# Minibinder design against an archaeal AAA+ ATPase domain

The target was an AAA+ ATPase domain-containing protein from a Candidatus Bathyarchaeota archaeon.

Target sequence: MKAMLGEVGHFSHRFPPLLGKRSLIMGEVGSGKTRLMAELIEEAVNLGYSEKIAVIDLSPNIEVSPGKVVGAPLADYVKIDSSVKVLRPLKLRAPRLEGKSGEEVIRLAEENARAIEKVFSELLKDSKEILFVNDVSIYLHRGSLEKLLSALSRAKTCVLTGYYGNSLNDDKGSGVSSRERALMMKLAESMDNVIEMNHLKGEERCRRC

Starting binder: EIRFTVDGDPPEDFEVRVRIRLPDGRFAERTVEVTPGENTFRLDGLPEEEAERFADLFFAALRSIYGFPPER

This is the structural model for those sequences.
Amino acid sequence: MKAMLGEVGHFSHRFPPLLGKRSLIMGEVGSGKTRLMAELIEEAVNLGYSEKIAVIDLSPNIEVSPGKVVGAPLADYVKIDSSVKVLRPLKLRAPRLEGKSGEEVIRLAEENARAIEKVFSELLKDSKEILFVNDVSIYLHRGSLEKLLSALSRAKTCVLTGYYGNSLNDDKGSGVSSRERALMMKLAESMDNVIEMNHLKGEERCRRC
Amino acid sequence: EIRFTVDGDPPEDFEVRVRIRLPDGRFAERTVEVTPGENTFRLDGLPEEEAERFADLFFAALRSIYGFPPER
Repeated sequence: MKAMLGEVGHFSHRFPPLLGKRSLIMGEVGSGKTRLMAELIEEAVNLGYSEKIAVIDLSPNIEVSPGKVVGAPLADYVKIDSSVKVLRPLKLRAPRLEGKSGEEVIRLAEENARAIEKVFSELLKDSKEILFVNDVSIYLHRGSLEKLLSALSRAKTCVLTGYYGNSLNDDKGSGVSSRERALMMKLAESMDNVIEMNHLKGEERCRRC
Repeated sequence: EIRFTVDGDPPEDFEVRVRIRLPDGRFAERTVEVTPGENTFRLDGLPEEEAERFADLFFAALRSIYGFPPER
């Protein structure tokens, strides 16, 4: 593959091979996970799957200080067609960034887990064949892997993104970072496809540079 | 053997790991280090259908990293 314009015809369609399978895209902050998911959603819509798709966007979009917003919501990468079912918790926190202590990080993560479980309940009322879940790792700070897997089992096809890396290790002693990492590994074991995207030598992704 | 070229000045080195589940329930996994210039990697030992799926996933990730336009 060349990094030059005009070589796009060398790539196969990326979404159809994922049909009927469980796929996880994981890696460091800024590794391209959300952009890849956004591109897959756009392709699925262009191929006519819109009415069969549900999207759960768990990425926070929080101003933690003046002019500084945390999160990578899908809306930053793609305008999702109105026929696609989009579910989002009313409010999501960034526990490791907002919490001042280990206890506060845990409380915020538990608040997230409860909000996300309400979204799982709404999803289960109106099953879709294709499910995209952005930023699933935020649920795993304090949520239940079993409940997540149960929600995923209702779709014939699912594609998830989640954080898996070392750059967000400071959890104020709460233990959410080690829990997240362990559960992301277990989630990956249940997937048919796993893509792990990381910068070498600790550098940021080109798209963020 | 798959051969591809990354042009750009300066592109960032990147690692992509792809793991797929085989029909027998086991995993096949390859890690590909992507650098500027010519790159190669091998999919020897994978059944044809699984090798194609692996390659599709890998190049999907690469396109997202380097910002290639979606396929039309």

All structures and binding effects described here were computed, and none were measured.

## 1. R17K

The R17K mutant scored about level with the starting design, which remained the working design. In the binder's second strand, lysine kept both the backbone hydrogen bond and the salt bridge that arginine had made with target E196. Although the pose shifted, either positive side chain appeared to suit this acidic partner.

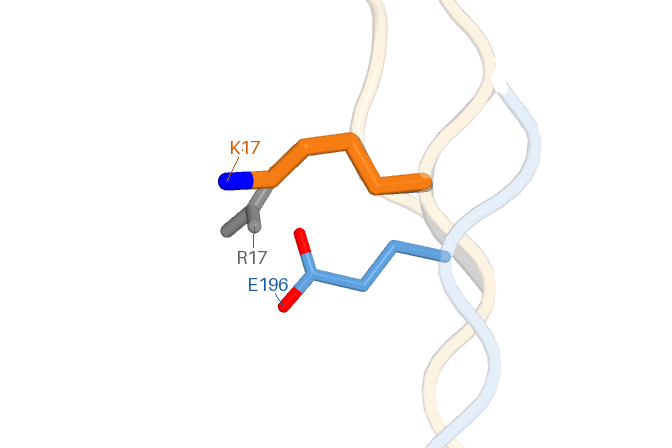
R17K beside target E196, with the old side chain gray, the new one orange and target residues blue. In every panel, a dashed line is a polar contact in that particular model; the text follows the consensus of the predictions, so the two can differ.

## 2. D7L/V18A/R53F/E71Y

Predicted binding was weaker for D7L/V18A/R53F/E71Y. In the binder's helix, R53 had hydrogen-bonded to target N193 while lying near the like charge of target K21. F53 exchanged these contacts for packing against target P17 and L18. Binder Y71 reached target L5 and G6, while L7 and A18 made little or no contact. Losing the hydrogen bond may have outweighed relief of the repulsion, but the substitutions were not tested separately.

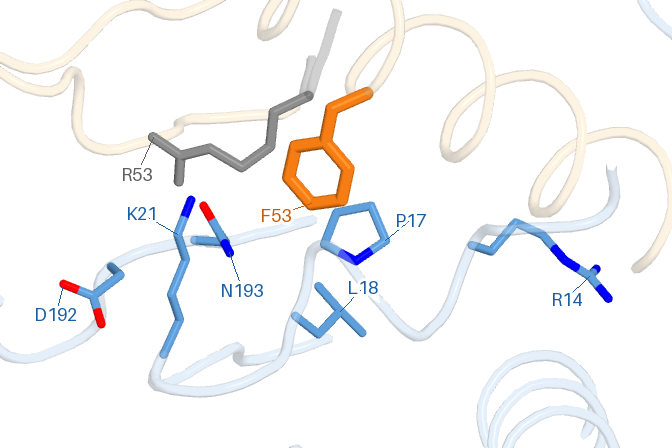
R53F with target P17, L18, K21 and N193.

## 3. E33N

E33N left predicted binding essentially unchanged and was not kept. E33, in the binder's third strand, had rested against target L200, which the shorter asparagine only grazed. That contact probably contributed little.

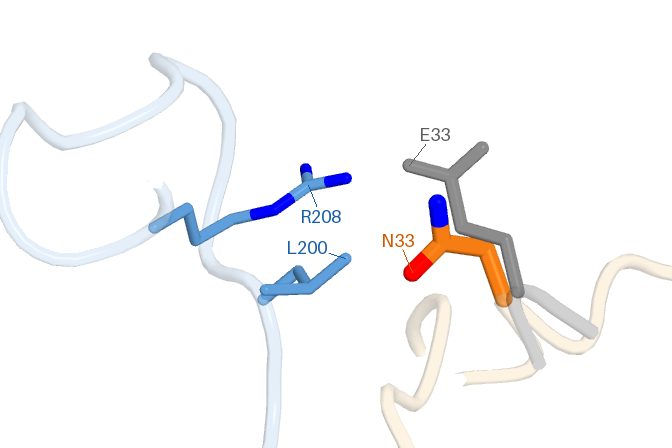
E33N near target L200 and R208.

## 4. E12K/F14Q/F27Y/D56F

The mutant E12K/F14Q/F27Y/D56F scored below the working design. Binder Y27 gained hydrogen bonds to the backbone of target E189 and M191, and F56 in the helix lay against target F11 and R14. Binder K12 made only glancing contacts, and Q14 still met target H199. Removing the aromatic ring at binder position 14 may have offset the gains, though no single cause was isolated.

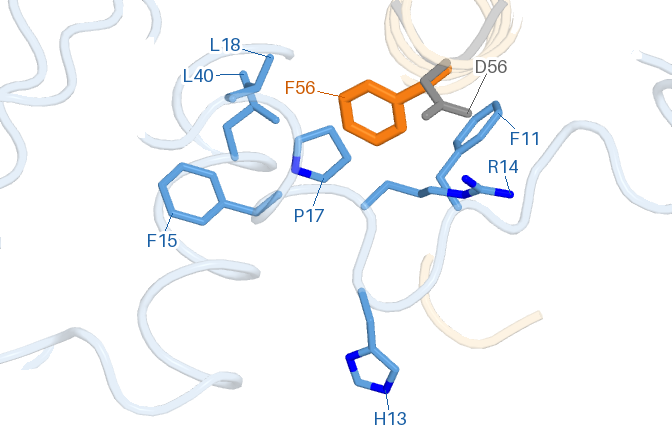
D56F among target F11, R14, P17 and L18.

## 5. F14Y

With F14Y, predicted binding was far stronger, and this mutant became the working design. In the binder's second strand, phenylalanine had packed against target H199, and tyrosine contacted target N198 as well. The pose shifted, bringing binder A60 and R63 into new interactions with target R14. Tyrosine keeps the ring and adds a hydroxyl, which plausibly suited these polar surroundings.

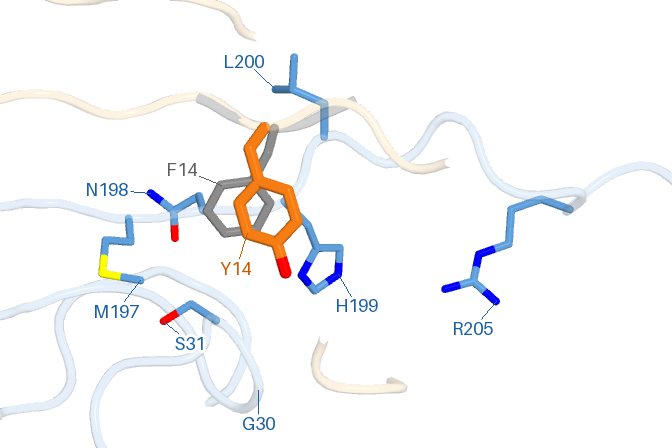
F14Y with target S31, N198 and H199.

## 6. R3Q/R17K/E33R/F68L

R3Q/R17K/E33R/F68L scored below the new working design. Binder K17 preserved the salt bridge to target E196, and R33 still lay against target L200. Binder Q3 lost a faint contact, while L68 found target L5. Elsewhere, binder S64 traded its hydrogen bond with target E39 for one to the backbone of target G32. R17K alone had made little difference earlier, so the other substitutions were likelier causes.

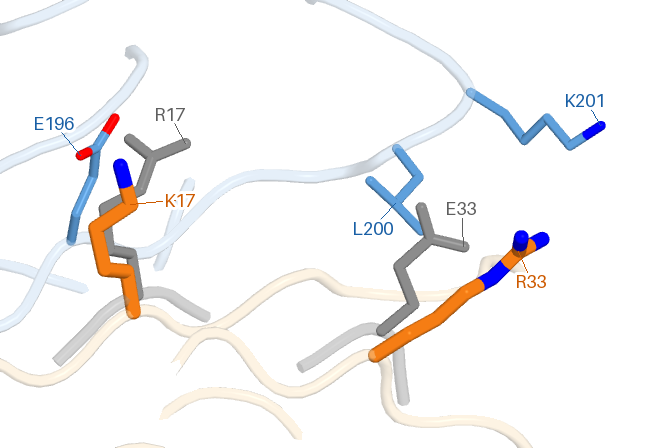
R17K and E33R near target E196, L200 and K201.

## 7. D13A/E15S/A61V/R63W

Predicted binding was stronger for D13A/E15S/A61V/R63W, which became the working design and carried Y14 forward. Binder A13 and S15 shed negative charges while keeping their backbone hydrogen bonds to target L200 and N198, respectively. In the helix, V61 extended alanine's hydrophobic contact with target M197 to target I195.

Binder R63 had hydrogen-bonded to the backbone of target S12 but sat close to the positive target R14. W63 gave up that bond and lay against the arginine without repulsion. In the shifted pose, binder Y14 hydrogen-bonded to the backbone of target S31. Better packing and less repulsion may both have helped, but the gain belonged to the set as a whole.

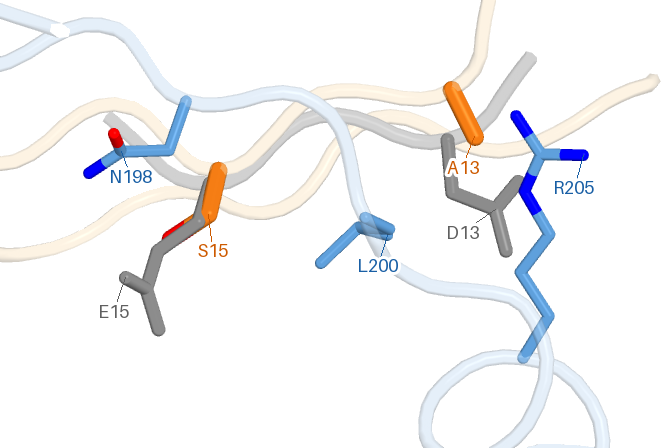
E15S and D13A near target N198, L200 and R205.

## 8. V16I

V16I weakened predicted binding. In the binder's second strand, valine had only brushed target I195 and E196, and isoleucine brushed just E196. A few packing contacts appeared elsewhere, so the contacts offered no clear explanation.

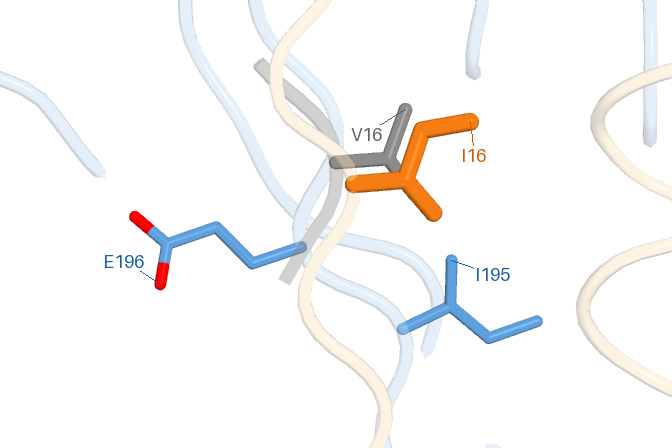
V16I beside target I195 and E196.

## 9. I65L

The I65L mutant scored below the working design. Leucine at this position in the binder's helix packed against target M197, which isoleucine had scarcely reached. The closer contact brought no predicted benefit, and the reason for the decline was unclear.

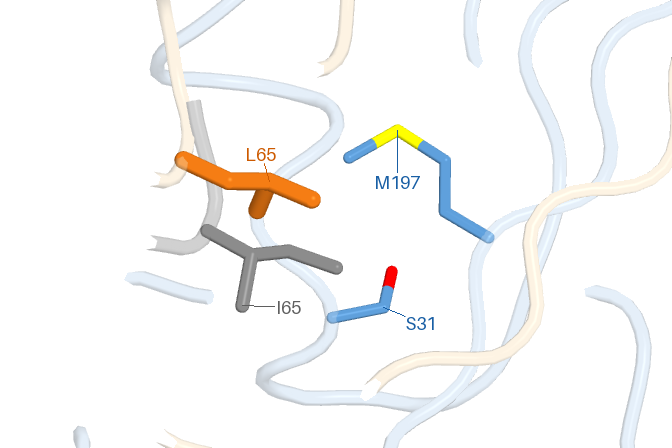
I65L near target S31 and M197.

## 10. R19K/F27R/D56V/W63Y

For R19K/F27R/D56V/W63Y, predicted binding was weaker. Binder K19 kept the strand pairing with target V194 but lost arginine's hydrogen bond to the backbone of target A188. Binder R27 added a hydrogen bond to the backbone of target E189, while V56 and Y63 retained contact with target P17 and R14, respectively. Lysine's shorter reach may have mattered, although the accompanying substitutions and a shifted pose left this uncertain.

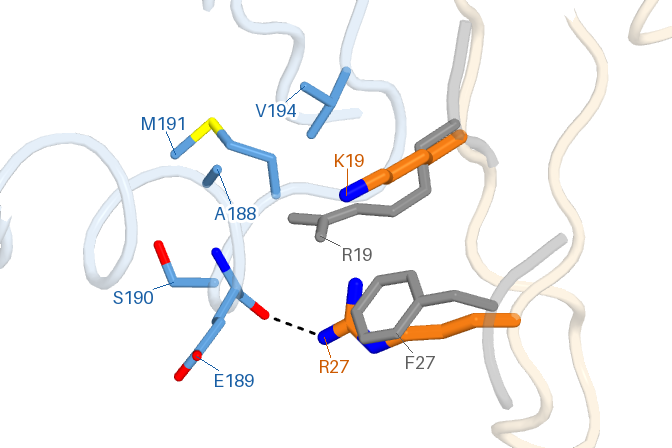
R19K and F27R with target A188, E189 and V194.

## 11. A60Y

A60Y scored far below the working design. Alanine in the binder's helix had sat against target R14, and tyrosine kept that contact and added a backbone hydrogen bond. However, the pose shifted, separating binder D56 from target P17 and binder F59 from target R14. The large ring probably did not fit where the helix lay close to the target.

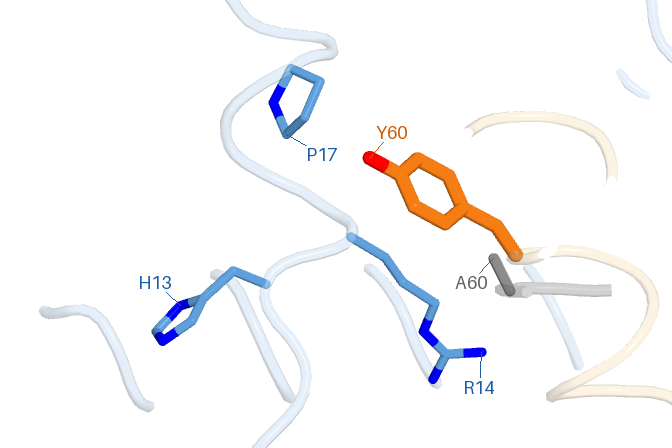
A60Y with target H13, R14 and P17.

## 12. R17L

R17L gave weaker predicted binding. Leucine preserved the binder's backbone hydrogen bond to target E196 and packed against that residue, but could not form the salt bridge. Since lysine had been tolerated here, positive charge seemed to be the useful feature.

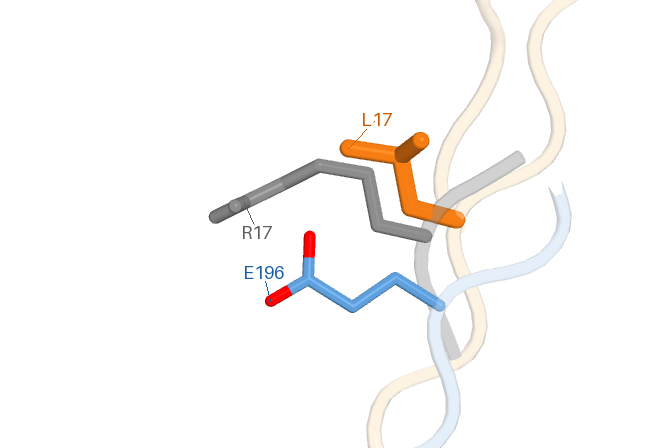
R17L beside target E196.

## 13. E12D

The E12D mutant scored about the same as the working design and was not carried forward. E12, in a binder loop, had touched and hydrogen-bonded to target H199, whereas the shorter aspartate had no lasting contact. Either those interactions were dispensable, or new packing by binder Y14 and R19 compensated.

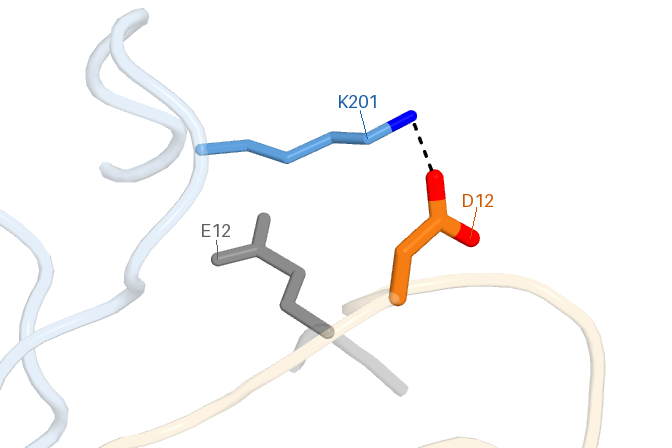
E12D near target K201, with the old binder laid onto the new pose.

## 14. L57F

Predicted binding was much weaker with L57F. Leucine in the binder's helix had contacted target N193, and phenylalanine also reached target L18 and I195. The pose shifted, and binder R53 lost its hydrogen bond to the backbone of target D192, while binder F59 left target R14. The ring's bulk likely displaced the helix at a cost greater than its added packing.

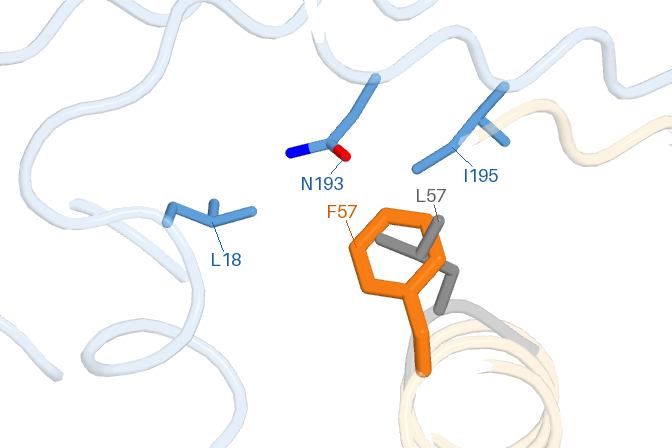
L57F among target L18, N193 and I195.

## 15. R17K/L57M/F59W/V61L

R17K/L57M/F59W/V61L scored well below the working design. Binder K17 again held the salt bridge, M57 added contact with target I195, and L61 stayed against target I195 and M197. Binder W59 lay against target L5 and V8, whereas phenylalanine had met target S12 and R14. The pose moved, and binder Y14 lost its hydrogen bond to target S31. Reshaping the helix face may have unsettled the fit, with no one substitution shown to be responsible.

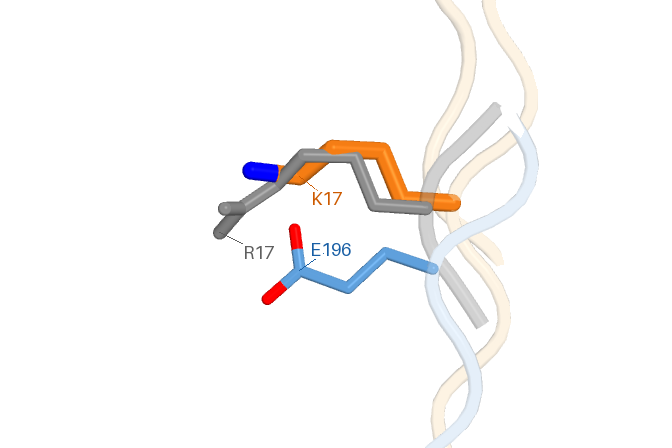
R17K beside target E196.

## 16. A13V/V61I/S64N/R72F

The A13V/V61I/S64N/R72F mutant had far weaker predicted binding. Binder V13 kept its contacts with target L200, and F72, like arginine before it, stayed clear of the target. In the helix, I61 lost target M197, and N64 retained target L36 but lost serine's hydrogen bond to target E39. The bond from binder Y14 to target S31 also disappeared as the pose shifted. Crowding along the helix was a plausible cause, but was not isolated.

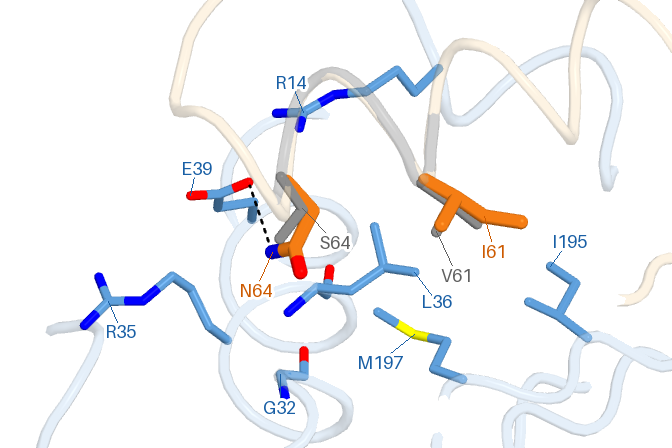
S64N and V61I with target L36, E39, I195 and M197.

## 17. A13R/Y14F/F27V/L57D

A13R/Y14F/F27V/L57D scored far below the working design. It could not be placed reliably on the target, so its contacts were unknown. Y14F removed the hydroxyl and reversed an earlier large gain, while L57D put a charge where leucine had rested against target N193. Either could have contributed, as could the changes to binder A13 and F27, which had contacted target L200 and E189, respectively.

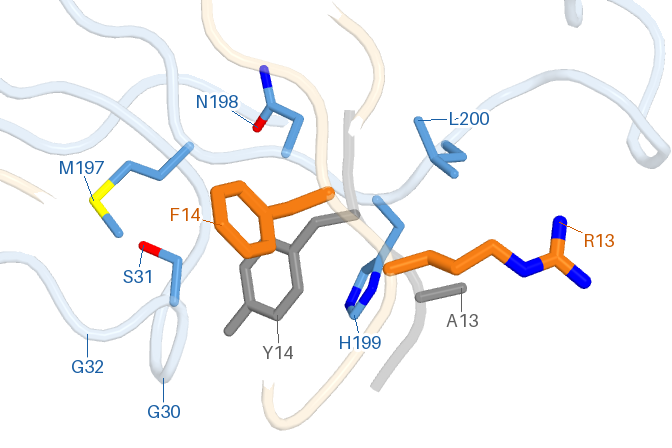
Y14F and A13R near target S31, H199 and L200.

## Final design and what the predictions favored

The best design overall was mutant 7, carrying D13A/F14Y/E15S/A61V/R63W relative to the start. It scored far above the starting design, and its interface was predicted with confidence.

Final binder: EIRFTVDGDPPEAYSVRVRIRLPDGRFAERTVEVTPGENTFRLDGLPEEEAERFADLFFAVLWSIYGFPPER

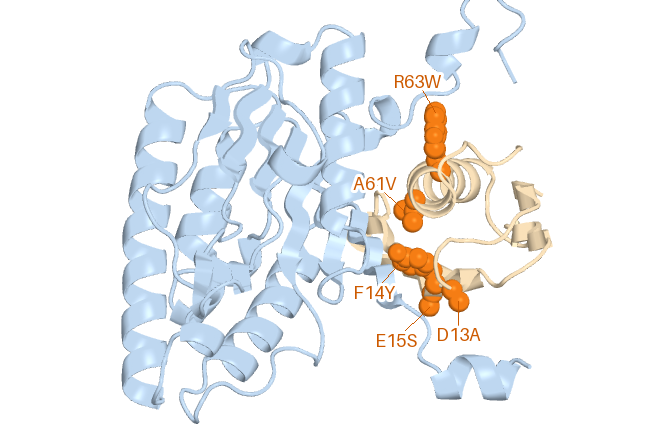
The final complex, with the target pale blue, the binder pale orange and side chains that differ from the start as orange spheres.

The predictions favored a binder strand paired along the target's D192 to L200 stretch, through backbone hydrogen bonds from binder positions 13, 15, 17, 19 and 21. The clearest side-chain preferences were tyrosine at binder position 14, near target S31 and H199, and a positive residue at 17, opposite target E196. Small uncharged residues at binder positions 13 and 15 belonged to a favorable set. Binder R19, R21 and R53 supplied hydrogen bonds between target A188 and N193, though none was tested alone.

On the binder's helix, the predictions favored a close fit, with leucine at 57 against target N193 and alanine at 60 against target R14. The best combination also placed binder V61 against target I195 and M197, W63 against target R14, and S64 beside target L36 and E39. The changes to avoid were aromatic bulk at binder positions 57 and 60, loss of the charge at 17, and even the conservative V16I and I65L. Added contacts often came with weaker predicted binding, most sharply when a larger side chain shifted the pose.